Engineer: How does a small protein grip a site made of exposed strand backbone, serines, a few hydrophobic side chains and scattered positive charges? The target is a DUF1433 domain-containing protein from Terribacillus.

Target sequence: MKDNYDEETVTNAKETARSYVENNFKDIETIELNEPRESQMGSLKIDGTVNGESEFTISFNQDFTVASISLGEGFPERFEECSKKSCDY

Starting minibinder: MKRIYRYTFPYDKETGMLTLRDVETGEILIAPNAEALLRELIDRYGDDISKLKFKDDGILEIFVDD

This is the structural model for those sequences.
Amino acid sequence: MKDNYDEETVTNAKETARSYVENNFKDIETIELNEPRESQMGSLKIDGTVNGESEFTISFNQDFTVASISLGEGFPERFEECSKKSCDY
Amino acid sequence: MKRIYRYTFPYDKETGMLTLRDVETGEILIAPNAEALLRELIDRYGDDISKLKFKDDGILEIFVDD
């Protein structure tokens, strides 16, 4: 029995996280993703790093859309057209 | 132990998404609405949240007893 998420869900979550970051933020050159983890409340989260230095965490809704994103210091700026509503990912 | 986390949040209607900035670390938390934001805060602090205080100066204080 799996403890967290099956392989298809892990792959889908990673692909979604990468797409979200690339489509909403400027100056993304590289993206490193950690394995998905389960939050205290049972939510799917993915931690990552862009450009080798700037950290983020994406939290997912039950339907695997992005629920929130947390940005560490120095993270690239969001595209202006995505400032009032997330751009498609 | 008892900790207080302080976040600035925009009250400016120009932003379509809710943004919290940790006053001490500079971390920025972005969520599409108040429900998603609250859910993330509960995810972080869980049952240890004893009080939330929304101050008039645009500061949110989260009191955590762990």
């Amino acid at each position: 029995m799996k403890d967290n998420y099956d392989e298809e869900t892990v792959t889908n979550a990673k692909e979604t996280a990468r797409s979200y970051v690339e489509n909403n933020f400027k100056d993304i050159e590289t993206i490193e993703l950690n394995e998905p983890r389960e939050s205290q409340m049972g939510s799917l989260k993915i931690d990552g790093t862009v450009n080798g230095e700037s950290e983020f965490t994406i939290s997912f809704n039950q339907d695997f859309t992005v629920a929130s994103i947390s940005l560490g210091e120095g993270f690239p700026e969001r595209f202006e057209e995505c400032s009032k509503k997330s751009c498609d990912y | 132990m008892k900790r207080i986390y302080r976040y600035t949040f925009p009250y400016d209607k120009e932003t379509g998404m809710l943004t919290l900035r940790d006053v001490e670390t500079g971390e920025i938390l972005i969520a599409p609405n108040a429900e998603a934001l609250l859910r993330e805060l509960i995810d972080r602090y869980g049952d240890d949240i004893s009080k939330l205080k929304f101050k008039d100066d645009g500061i949110l204080e989260i009191f955590v007893d762990d």

Analyst: The structures and binding outcomes here are all computed, not measured. Binder I28 and I30 pair backbones with target L71 and I69, while E40 and D43 on the binder's helix form salt bridges with target K45.

Engineer: On the binder's pairing strand, A31 grazes target A67 and S68. What does A31Q do?

Analyst: It is expected to hurt badly. No reliable bound arrangement emerges, perhaps because glutamine needs more room than the paired strands leave.

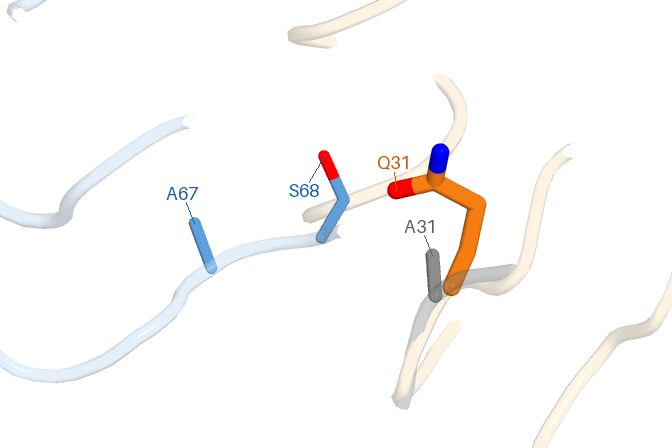
A31Q near target A67 and S68, with the old side chain gray, the new one orange and target residues blue. The close-ups each come from a single predicted structure, whose polar contacts are dashed; the text follows the consensus of the predictions, so the two can differ.

Engineer: And A31E, at that same spot?

Analyst: This too is predicted to impair binding severely, leaving the binder's placement uncertain. Neutral and charged replacements both suffer, which suggests a size limit.

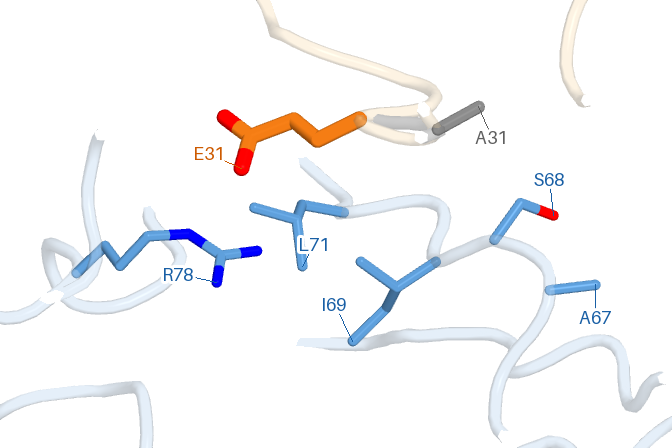
A31E laid onto the earlier pose, near target A67, S68 and I69.

Engineer: Helix residue R39 brushes target N61. What about R39E?

Analyst: Predicted binding hardly changes. Glutamate finds no lasting partner, so the original contact probably contributes little.

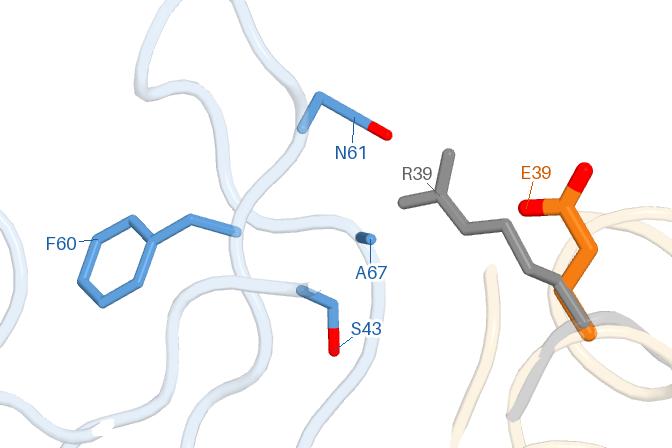
R39E with target S43, F60, N61 and A67.

Engineer: Its neighbor E40 bridges to target K45 and hydrogen-bonds to target S59. How does E40K fare?

Analyst: It is expected to hurt greatly, and no dependable complex is modelled. Lysine likely replaces attraction to target K45 with repulsion.

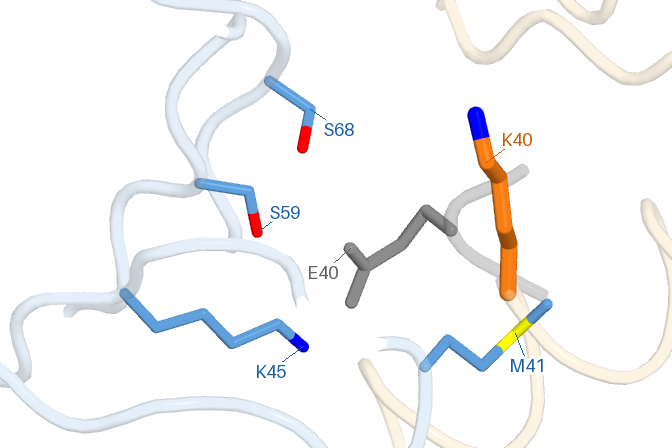
E40K near target K45 and S59.

Engineer: Binder loop residue M17 rests against target R78 and K85. What happens with M17R?

Analyst: The edit is predicted to impair binding. Arginine hydrogen-bonds to the backbone of target S83 but sits near target R78, where like charges may offset that gain.

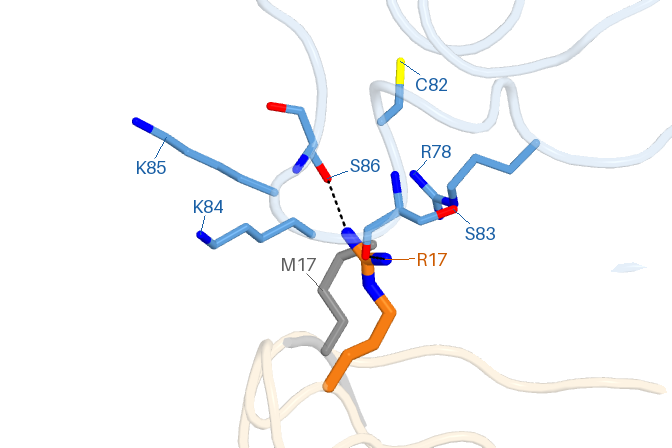
M17R near target R78, S83 and K85.

Engineer: What if E40R replaces the acid that contacts target K45 and S59?

Analyst: Arginine is expected to hurt severely, again without a trustworthy placement. Both positive replacements point to a need for negative charge opposite target K45.

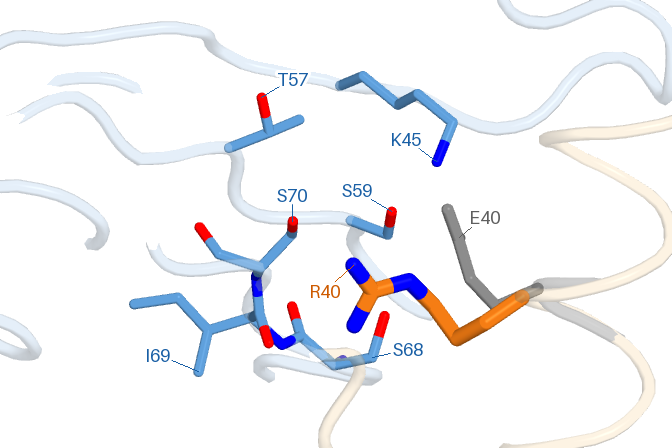
E40R laid onto the earlier pose, near target K45 and S59.

Engineer: T15, in the binder's loop, has no persistent target contact. What about T15S?

Analyst: It is predicted to improve binding, making this the best design so far. Binder S15 and G16 both hydrogen-bond to the backbone of target S83. Removing threonine's methyl may let the loop settle closer.

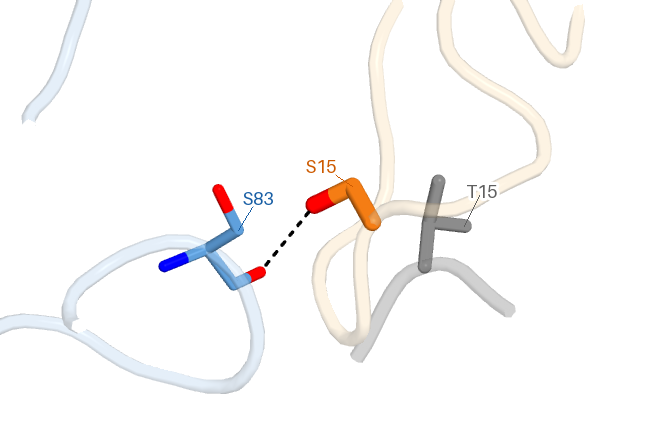
T15S beside target S83.

Engineer: With S15 kept, what does I30N do? Binder I30 pairs with target I69 and lies against target I69 and L71.

Analyst: It is expected to hurt substantially. Asparagine keeps the backbone pairing and hydrogen-bonds to target R78, but the hydrophobic packing disappears, as do contacts from binder G16 and M17. A polar group apparently suits this greasy patch poorly.

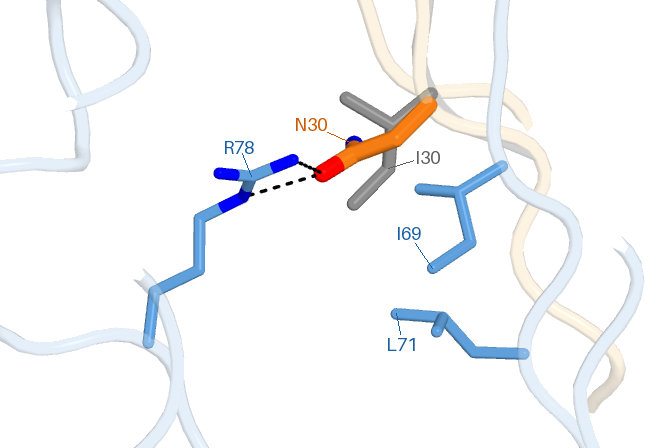
I30N with target I69, L71 and R78.

Engineer: Just past that strand, binder P32 only skims target A67. And P32E?

Analyst: That is expected to help greatly, and it joins T15S in the best design so far. E32 nestles against target A67, pairs with its backbone and hydrogen-bonds to target S86. Proline lacks a backbone NH, so replacing it plausibly extends the strand pairing.

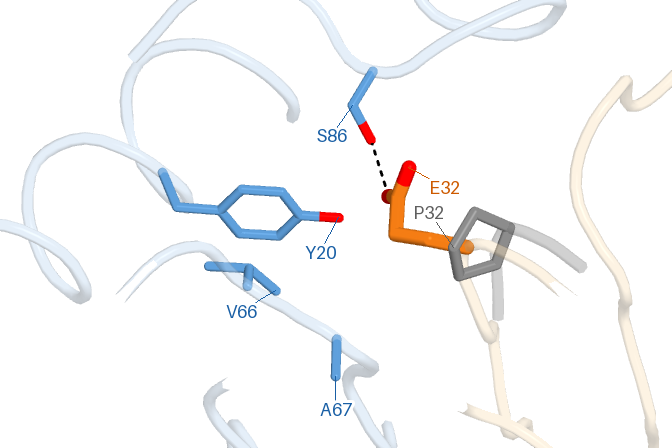
P32E near target A67 and S86.

Engineer: K53, on another binder strand, has no regular target partner. Does K53R matter?

Analyst: Predicted binding stays about level. Arginine makes no stable contact either, and the edit is not kept.

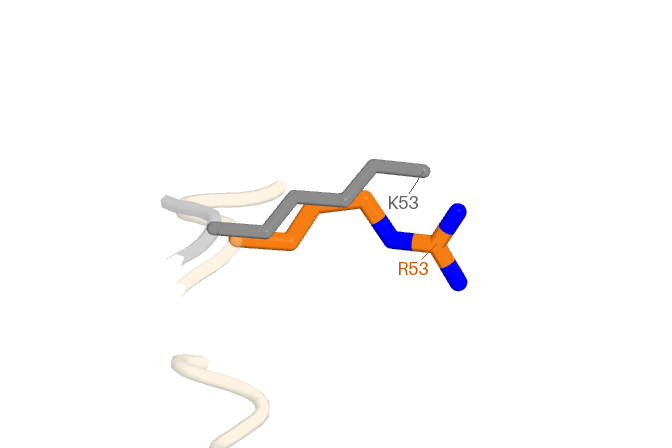
K53R, with no target residue close enough to draw.

Engineer: Binder E32 now engages target A67 and S86. What about E32F?

Analyst: It is predicted to impair binding sharply. Phenylalanine retains the backbone bond and presses against target Y20, V66, A67 and S68, but cannot hydrogen-bond to target S86. Binder M17 and R39 also lose contacts. Replacing proline seems insufficient by itself, and the ring may shift the binder.

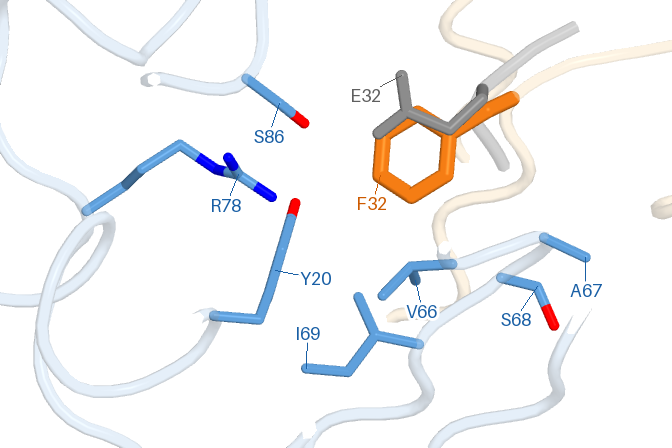
E32F among target Y20, V66, A67 and S68.

Engineer: Binder M17 currently leans on target R78. How does M17W compare?

Analyst: Tryptophan is expected to hurt. It holds no consistent contact, and binder I28 loses its packing against target L71. The rigid ring may not fit where methionine does.

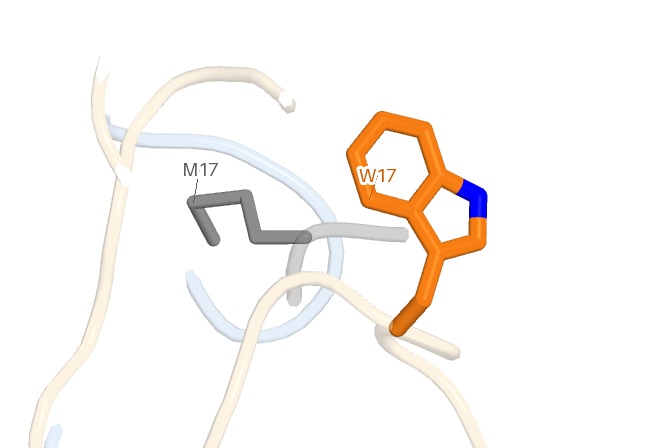
M17W, with the old binder laid onto the new pose and no target residue close enough to draw.

Engineer: Binder loop residue E14 has a salt bridge and a backbone hydrogen bond with target K84. What does E14K do?

Analyst: Little change in binding is predicted. Lysine merely brushes target S83 and K84, suggesting that this bridge is dispensable.

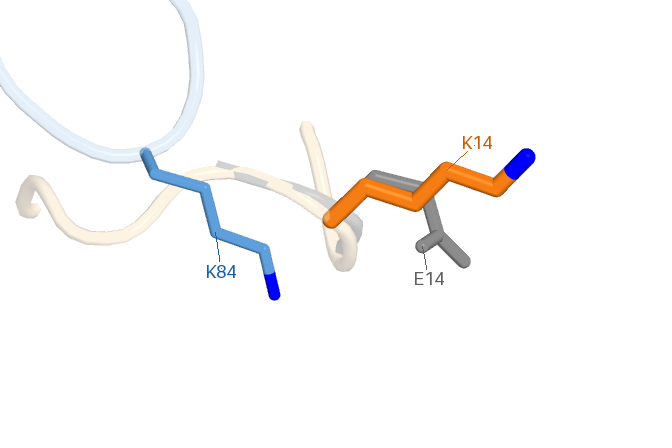
E14K beside target K84.

Engineer: And M17E, replacing the methionine against target R78?

Analyst: This variant is predicted to impair binding, although glutamate bridges to target R78 and hydrogen-bonds to target S86. Binder E32 loses its own bond to that serine, so the acids may compete. Taken together, the replacements suggest that position 17 prefers a flexible, uncharged chain.

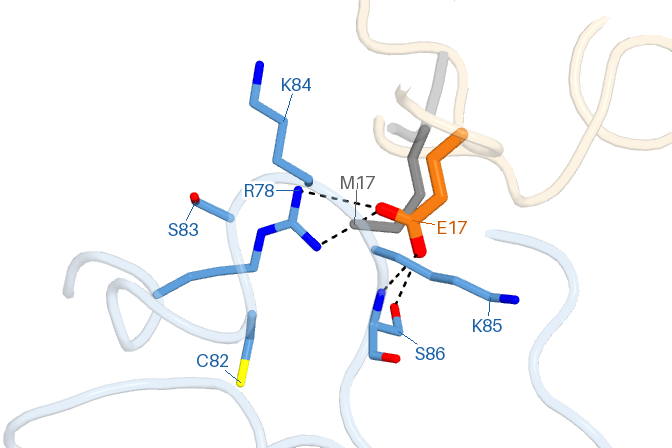
M17E near target R78, K85 and S86.

Engineer: On the binder's helix, I42 sits against target M41. What about I42M?

Analyst: The expected effect is neutral. Methionine only grazes target M41, so close packing here appears optional.

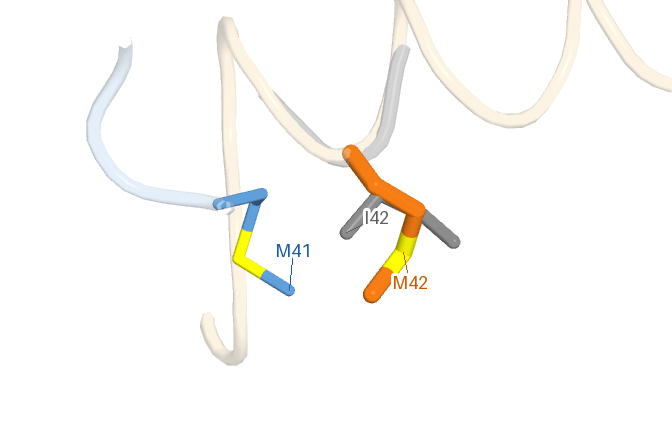
I42M beside target M41.

Engineer: Binder loop residue V23 makes no sustained target contact. And V23M?

Analyst: Modelled binding is much the same, probably because methionine does not engage the target either.

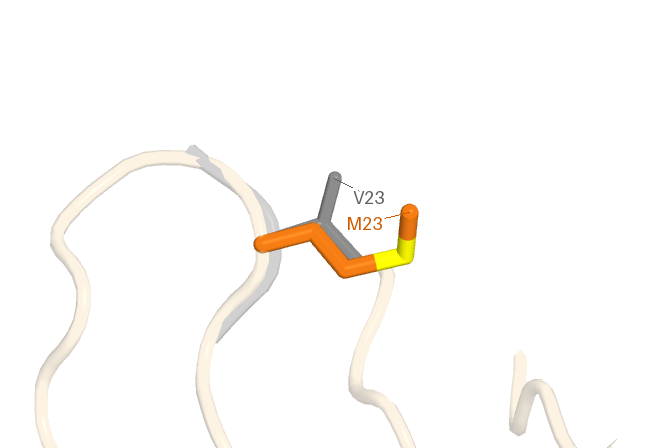
V23M, with no target residue close enough to draw.

Engineer: In the best design so far, R39 hydrogen-bonds to target N61. What does R39D do?

Analyst: It is expected neither to help nor to hurt. The bond disappears, and as with R39E, the position seems tolerant.

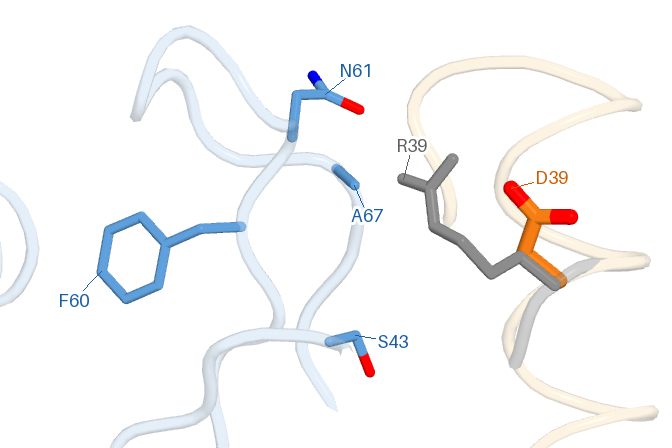
R39D with target S43, F60, N61 and A67.

Engineer: Binder strand residue E27 hydrogen-bonds to target S70. How about E27Q?

Analyst: Predicted binding holds roughly steady. Glutamine only skims target S70 and L71, so that bond likely adds little.

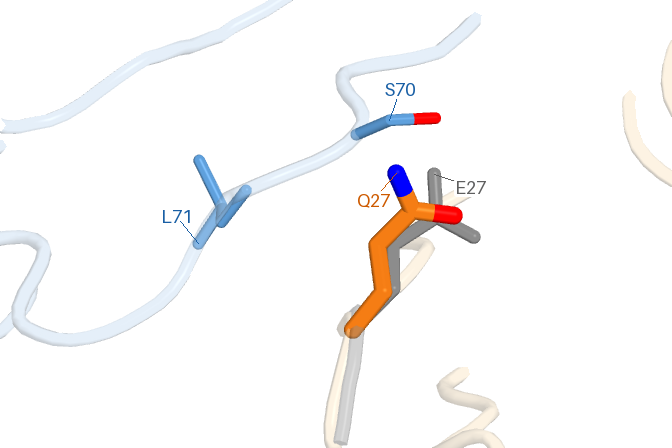
E27Q near target S70 and L71.

Engineer: Nearby, binder L29 rests on target S70. What happens with L29D?

Analyst: No appreciable change is predicted. Aspartate hydrogen-bonds to target S70 while binder E27 loses its bond there, possibly an even trade.

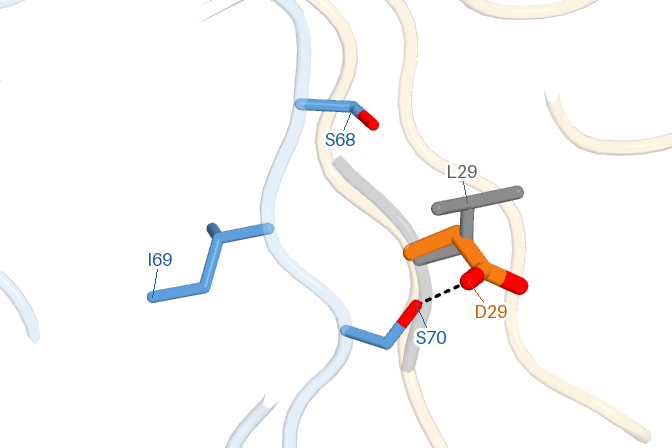
L29D with target S68, I69 and S70.

Engineer: Which design comes out best overall?

Analyst: The one carrying T15S/P32E, with a confidently modelled interface and far better predicted binding than the start.

Final sequence: MKRIYRYTFPYDKESGMLTLRDVETGEILIAENAEALLRELIDRYGDDISKLKFKDDGILEIFVDD

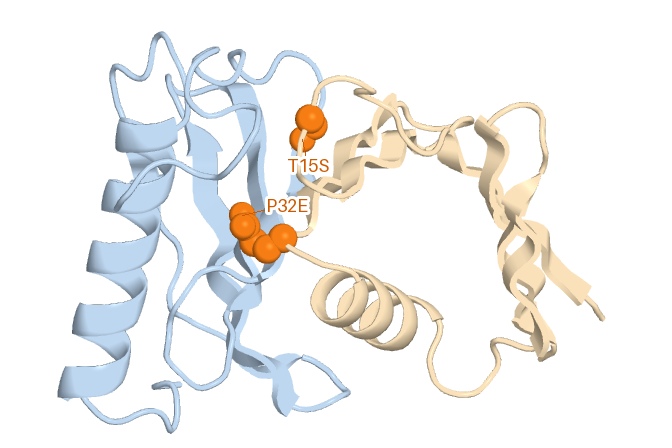
The final complex, with the target pale blue, the binder pale orange and the T15S/P32E side chains as orange spheres.

Engineer: So what does this target want from a binder?

Analyst: The predictions favor backbone pairing from binder positions 28, 30 and 32 to target L71, I69 and A67. Along that stretch, they favor a hydrophobic side chain at 30, a small alanine at 31 and a glutamate at 32 that reaches target S86. Flanking it, they favor an acid at binder position 40 facing target K45, serine at 15 against the backbone of target S83, and methionine at 17 on target R78.

Binder positions 14, 23, 27, 29, 39, 42 and 53 tolerate the edits tried. The predictions disfavor a polar residue at 30, longer side chains at 31, proline or an aromatic ring at 32, positive charge at 40, and charged or bulky replacements at 17, even when these add contacts.